Target, an excisionase family DNA binding domain-containing protein: MDRLQEIMMAAENVTFSKNQSSALVGGRRRLERLAAEKKIAFIKTTDKKNGRWECKGSDVLRYAIPQNYTRA

Starting binder, a nanobody (VHH): QVQLQESGGGLVQPGGSLRLSCAASGFTSNVLIMSWVRQAPGEGREWVSSILTVDGSTYYADSVKGRFTIARDNVKNTLYLLMDSLKSDDTAVYYCARVTRDLFGLTVSWGQGTQVTVSS

Folding the sequences together gives this model.
Amino acid sequence: MDRLQEIMMAAENVTFSKNQSSALVGGRRRLERLAAEKKIAFIKTTDKKNGRWECKGSDVLRYAIPQNYTRA
Amino acid sequence: QVQLQESGGGLVQPGGSLRLSCAASGFTSNVLIMSWVRQAPGEGREWVSSILTVDGSTYYADSVKGRFTIARDNVKNTLYLLMDSLKSDDTAVYYCARVTRDLFGLTVSWGQGTQVTVSS
Repeated sequence: MDRLQEIMMAAENVTFSKNQSSALVGGRRRLERLAAEKKIAFIKTTDKKNGRWECKGSDVLRYAIPQNYTRA
Repeated sequence: QVQLQESGGGLVQPGGSLRLSCAASGFTSNVLIMSWVRQAPGEGREWVSSILTVDGSTYYADSVKGRFTIARDNVKNTLYLLMDSLKSDDTAVYYCARVTRDLFGLTVSWGQGTQVTVSS
């Protein structure tokens, strides 16, 4: 079973906030580009201005980058 | 490396309750998601529930909402699944899993499974 299939099985239906998603995919600019390209599905889940995003977890994890270890 | 060991399974009558535990040992880093996944006889694996480590948000499959509760204890490094109002359809091997992120990307670690049997 490949790694992506294991992730989808282990993380079905989870969602990440905009901030969490940004950290996972390597920055807000990249997140917003992937969302604009329809590669990461999201909805706004709050009535606040600049509304909070709820990004589809499987989409976010598909584009997640390795963690940067250099600042440790 | 992390090792996951489930416990708490067993034979229970319909309507009964069980608490599953998943103890983690060994070195762990950047755990993103902790999950329960089950596999009934003759079926594929079915996602049951997840908890996010960053904010504690919980998620449940529709088939278990209102009956199961996922929880964690960070001090003991243990994940729990509290199962109430059990039905025969809940009979399965229950696996815990962790999704972690490191310098090489995402990794999923699986436990060995614990059998839950709901039978009159």

Residues are numbered sequentially along each chain, not by an antibody scheme. The site comprised target helical residues from R3 to A11, the adjoining E12 to F16, further helical surface around Q20 and L61, and a loop beginning at A64. All three binder CDRs took part, while framework residues V37, R45 and W110 gathered around target M9. All structures and binding effects here were computed and would need experimental confirmation.

The first round combined Y59Q in CDR2 with G105F in CDR3. Y59 had rested on target V14 and hydrogen-bonded to target T15, and G105 had grazed target P66. Predicted binding went down, and the starting design was retained. Q59 kept the bond to the target T15 backbone but not to its side chain, while F105 met target R3. The lost bond may have mattered, although neither change was tested alone.

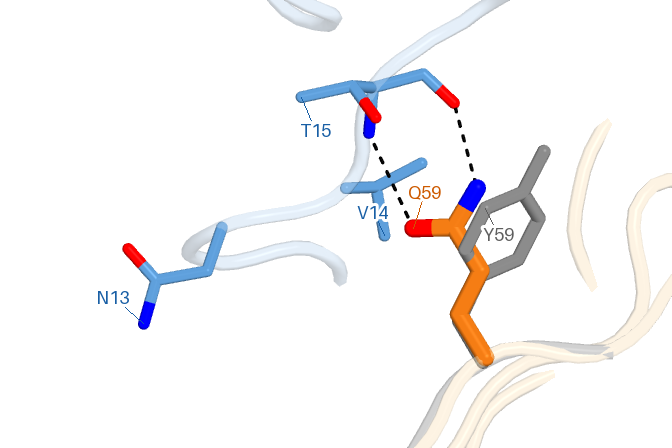
Y59Q near target N13, V14 and T15, with the old binder overlaid on the new pose (old side chain gray, new orange, target blue). Throughout, dashed lines are the polar contacts of just the one model drawn; the text follows the consensus of the predictions, so the two can differ.

The next round looked at L106T in CDR3, where leucine lay against target I7, L61 and A64 and bonded through its backbone to target R3. The prediction was no real effect on binding, and the change was not kept. T106 still touched target I7 and L61 and hydrogen-bonded to the latter's backbone, a gain perhaps offset by losing target R3 and A64.

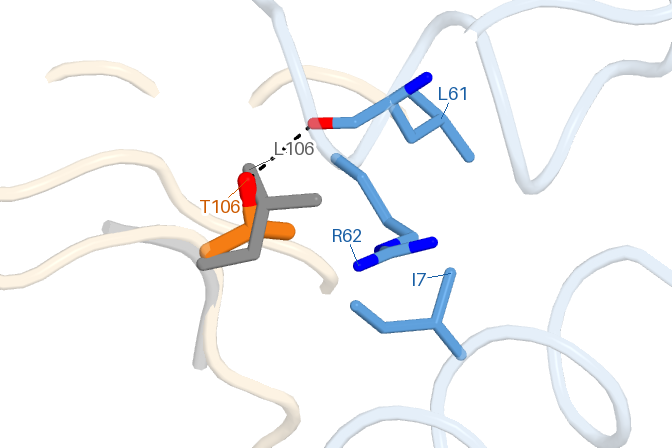
L106T near target I7, L61 and R62, with the old binder overlaid on the new pose.

R101N replaced a CDR3 arginine that touched target L24 and bonded to the backbones of target A23 and I65. In the model it appeared favorable to binding, and the variant became the best design so far. N101 kept only the bond to target I65, and binder I33 now reached target A11. These contacts did not readily explain the gain.

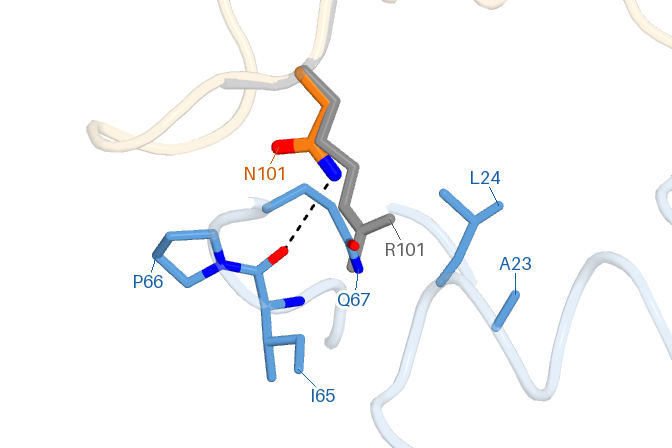
R101N with target A23, L24, I65, P66 and Q67.

L106Y placed an aromatic ring where leucine had met target I7, L61 and A64. The variant was a weaker predicted binder and was set aside. Y106 reached target L24 instead of I7, and binder N101 lost its bond to target I65, suggesting that the ring was too large to sit where leucine had.

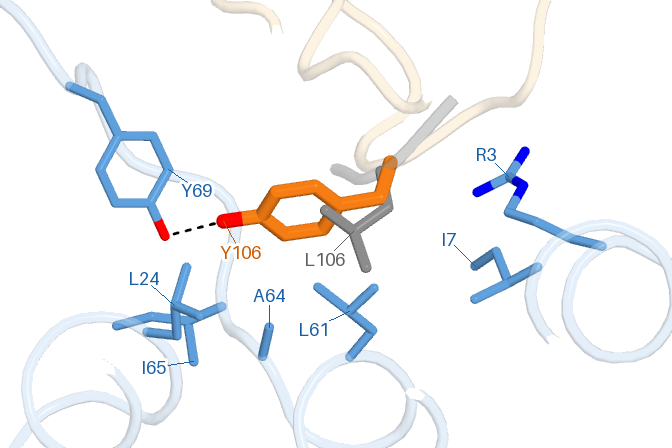
L106Y among target R3, I7, L24, L61 and A64.

The binder was next altered by N30I in CDR1, at an asparagine that in the current model touched and hydrogen-bonded to target T70. Its predicted grip stayed as it was, and N30 was retained. I30 found no stable partner, so the asparagine's contact probably contributed little.

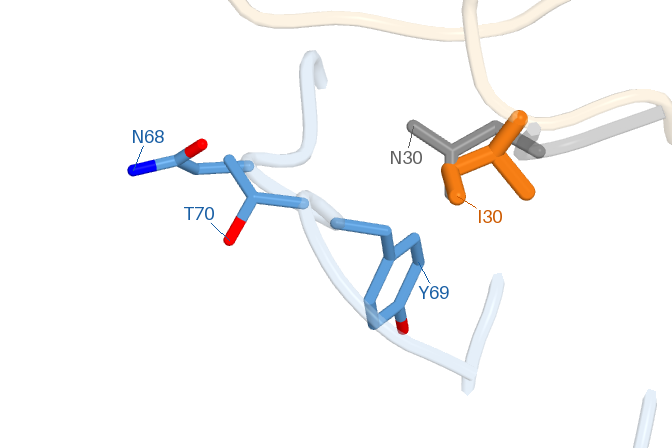
N30I beside target N68, Y69 and T70.

L103G/L106N removed two CDR3 leucines. L103 had touched target N68 and paired backbone to backbone with target Q67, while L106 had covered target I7, L61 and A64. Computed affinity was severely compromised, and the pair was dropped. G103 merely brushed target P66, and N106 hydrogen-bonded to target R3 and L61 without replacing leucine's packing. Lost nonpolar contact and a more flexible loop could both have contributed.

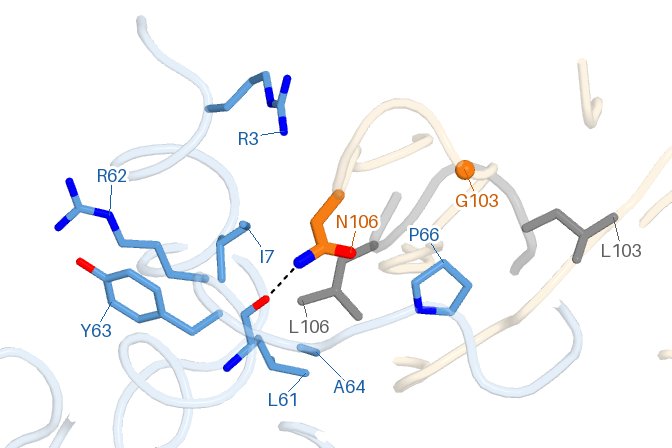
L103G/L106N with target R3, I7, L61, A64 and P66.

N30Q/L103S changed the binder residues facing target T70 and target Q67 and N68, respectively. Predicted binding stayed put, and neither change was carried forward. Q30 only skimmed target Q67, while S103 preserved the backbone bond to it. Since that bond needs no particular side chain, the leucine seemed dispensable.

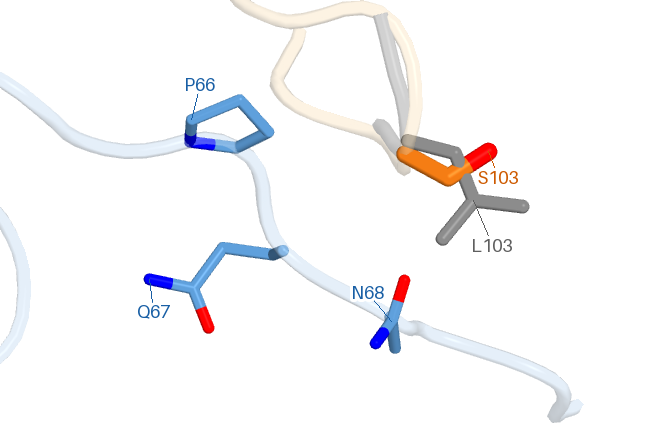
L103S beside target P66, Q67 and N68.

The following round examined S50T, at a CDR2 serine bonded to the backbone of target A10. The prediction was reduced binding, so serine stayed. T50 kept the bond and added contact with target V14, leaving no evident cause among the contacts, although its extra methyl group may have been awkward to accommodate.

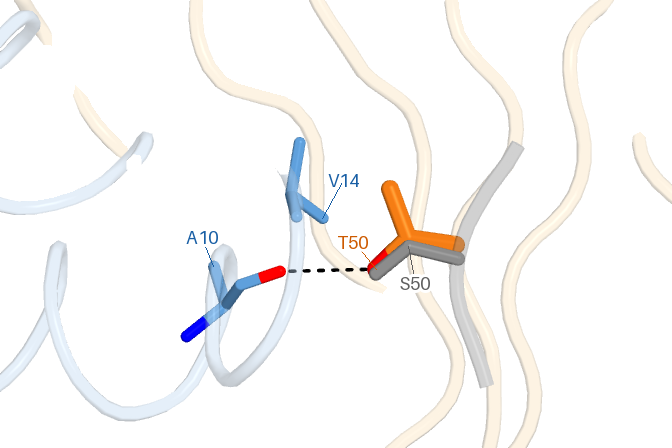
S50T with target A10 and V14.

V108M lengthened a CDR3 side chain lying on target E6 and I7. It appeared inconsequential for modelled binding and was not adopted. M108 additionally reached target A10, while binder L106 lost target A64. This stretch of helix apparently tolerated a longer nonpolar group without rewarding it.

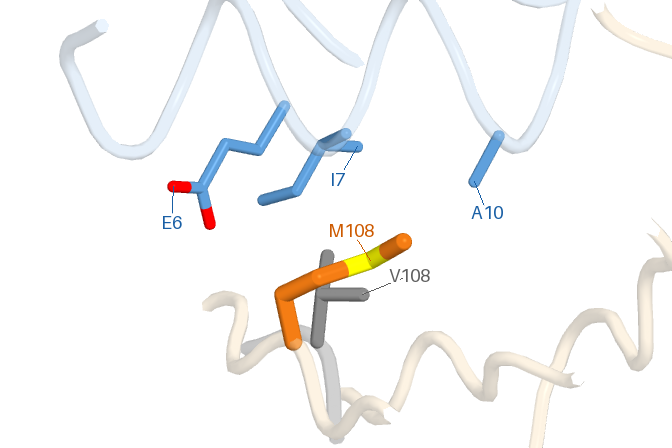
V108M against target E6, I7 and A10.

L106T was then tried with N101 present, again replacing the leucine on target I7, L61 and A64. This variant was a stronger predicted binder and became the best design so far. T106 touched target I7 and L61 and bonded to the latter's backbone, this time also preserving its own backbone bond to target R3. Threonine offers a methyl group for packing beside a hydroxyl for bonding. The benefit evidently depended on binder position 101, perhaps through the way the loop was seated.

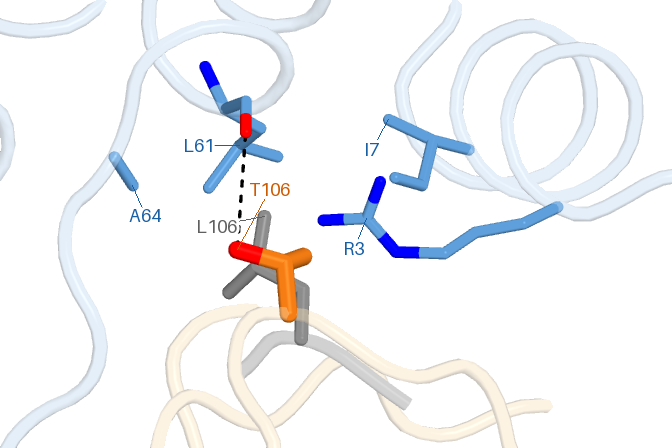
L106T with target R3, I7, L61 and A64.

The binder was altered by S50M/N101L/V108R. S50 and N101 had bonded to the backbones of target A10 and I65, respectively, and V108 had lain on target E6 and I7. The predicted grip was greatly loosened, and the changes were discarded. The variant could not be placed reliably on the target, so its contacts were unknown. Removing hydrogen-bonding groups and putting a long, charged side chain beside target I7 were plausible but inseparable causes.

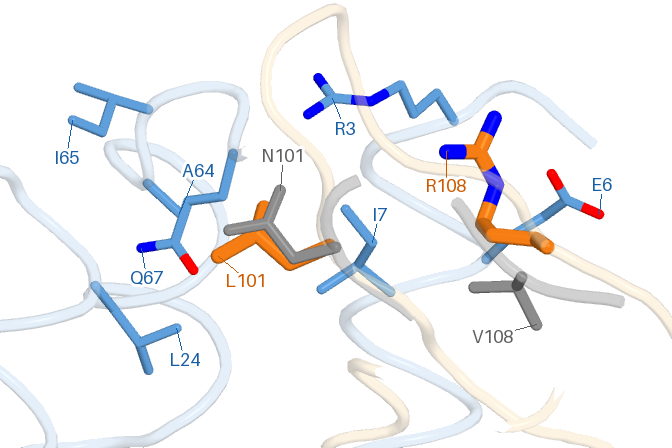
N101L/V108R near target E6, I7, A64 and I65, with the variant overlaid on the earlier design's pose.

V54L/N101R/F104D came next. V54 in CDR2 had scarcely reached target Q20, N101 had bonded to target I65, and F104 in CDR3 had lacked a steady partner. Introduced together, the changes improved computed affinity and were all carried forward. The binder shifted on the target: L54 met target Q20 and A23, and the D104 backbone bonded to target R3. The restored R101 lay along target A64, I65 and P66, bonding to the backbone of the first, while binder L32 and I33 gained target L61. Arginine may have suited this pose better than the original one, but no single change could be credited.

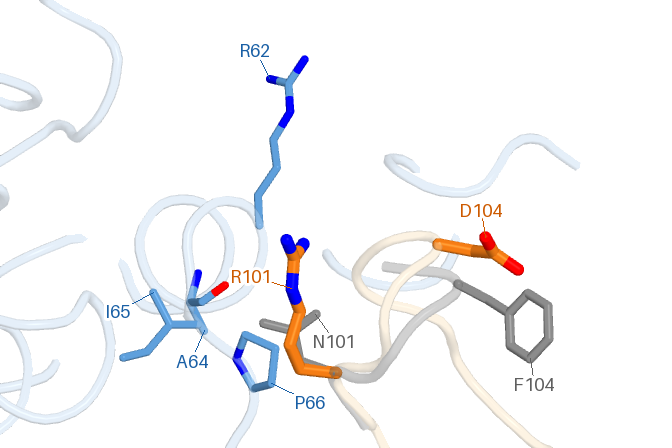
N101R/F104D near target R62, A64, I65 and P66, with the old binder overlaid on the new pose.

T53I changed a CDR2 threonine resting on target Y69. Predicted binding held level, and the change was left out. I53 rested on the same ring, suggesting that this contact did not require a hydroxyl.

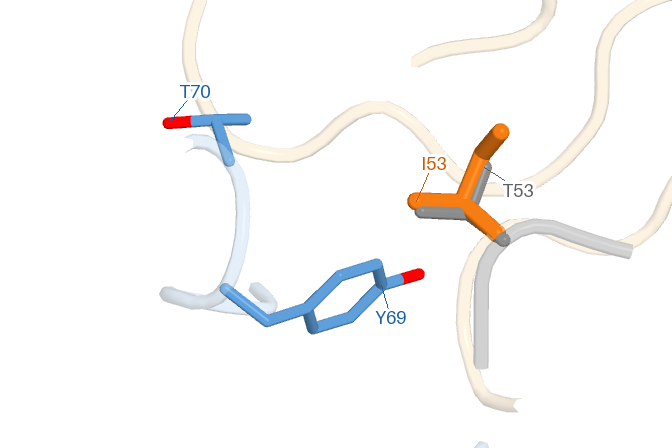
T53I beside target Y69 and T70.

Another round looked at L32N/G105S. L32 in CDR1 had contacted target L61, A64 and Q67, whereas G105 had only grazed target R3. The prediction was sharply reduced binding, and both changes were rejected. N32 retained only target L61, and S105 remained as marginal as glycine. Placing a polar amide on a largely nonpolar patch was the likelier cause, though the loop may also have needed glycine's flexibility.

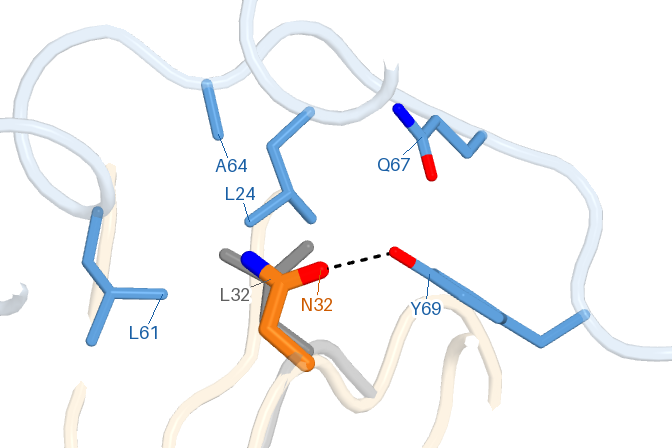
L32N with target L24, L61, A64, Q67 and Y69.

I33L/T53V replaced a CDR1 isoleucine touching target V14, F16 and L61, together with the threonine on target Y69. The pair appeared favorable to modelled binding and was kept. L33 lay against target A11 and L61, V53 stayed on target Y69, and binder V37 and V99 picked up target M9 and L61, respectively. Leucine's different branching may have let the nonpolar surfaces settle together, although a contribution from V53 could not be excluded.

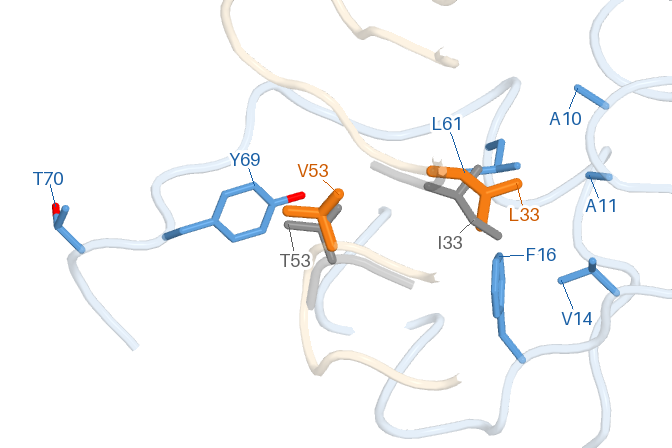
I33L/T53V with target A11, V14, F16, L61 and Y69.

T106V/V108K changed the threonine that touched target I7 and bonded to target L61, and the valine on target E6 and I7. The variant was a much weaker predicted binder and was not kept. V106 touched only target R62 and K108 only target E6, and binder W110 lost its hydrogen bond to that glutamate. Giving up target I7 and the threonine hydroxyl probably outweighed any attraction between lysine and glutamate.

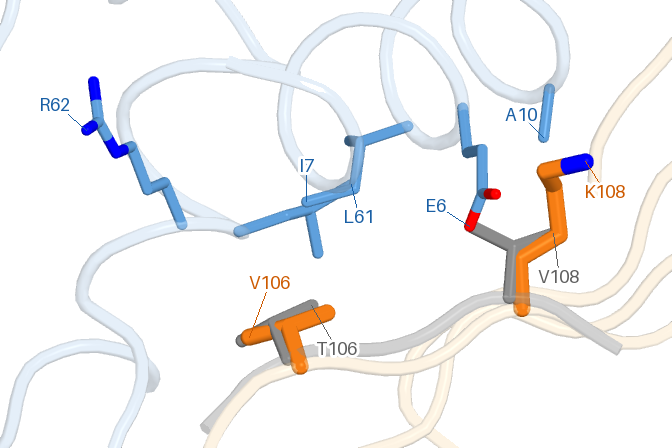
T106V/V108K with target E6, I7, A10, L61 and R62.

The best design overall carried I33L/T53V/V54L/F104D/L106T, with position 101 returned to its original arginine. It was predicted to bind far better than the starting nanobody, and its interface was modelled with confidence.

Final binder: QVQLQESGGGLVQPGGSLRLSCAASGFTSNVLLMSWVRQAPGEGREWVSSILVLDGSTYYADSVKGRFTIARDNVKNTLYLLMDSLKSDDTAVYYCARVTRDLDGTTVSWGQGTQVTVSS

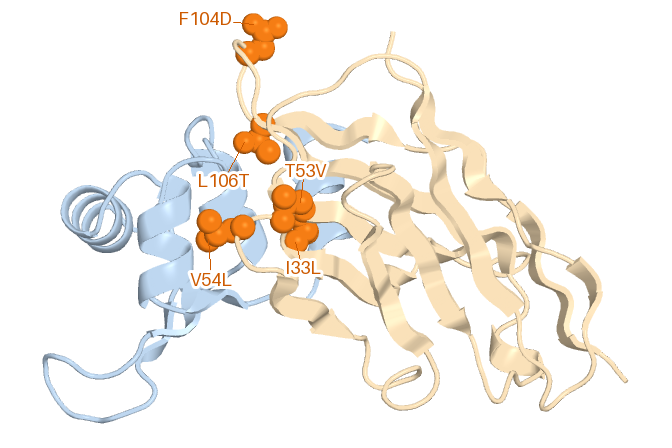
The whole final complex, with the target pale blue, the binder pale orange and the side chains of I33L/T53V/V54L/F104D/L106T as orange spheres.

Taken together, the predictions favored a binder that covered target I7, A11, L61 and A64 with modestly sized side chains: leucines at 32 and 33, valine at 108 (methionine was tolerated), and at 106 a threonine able both to pack and to bond to the target backbone. Around this center, they favored a small serine at 50 bonded to target A10, tyrosine at 59 over target V14, and the original framework around target M9. Leucine at 54, arginine at 101 and aspartate at 104 were supported only as a set, and leucine at 33 only alongside valine at 53. Binder positions 30 and 53 were permissive, and 103 accepted serine.

The predictions argued against an aromatic ring at binder position 106 and extra bulk at 50. Less directly, because the changes came in combinations, they disfavored a polar residue at 32, a positive charge at 108, replacement of G105, and side chains at 106 offering only hydrogen bonds or only valine's short nonpolar surface.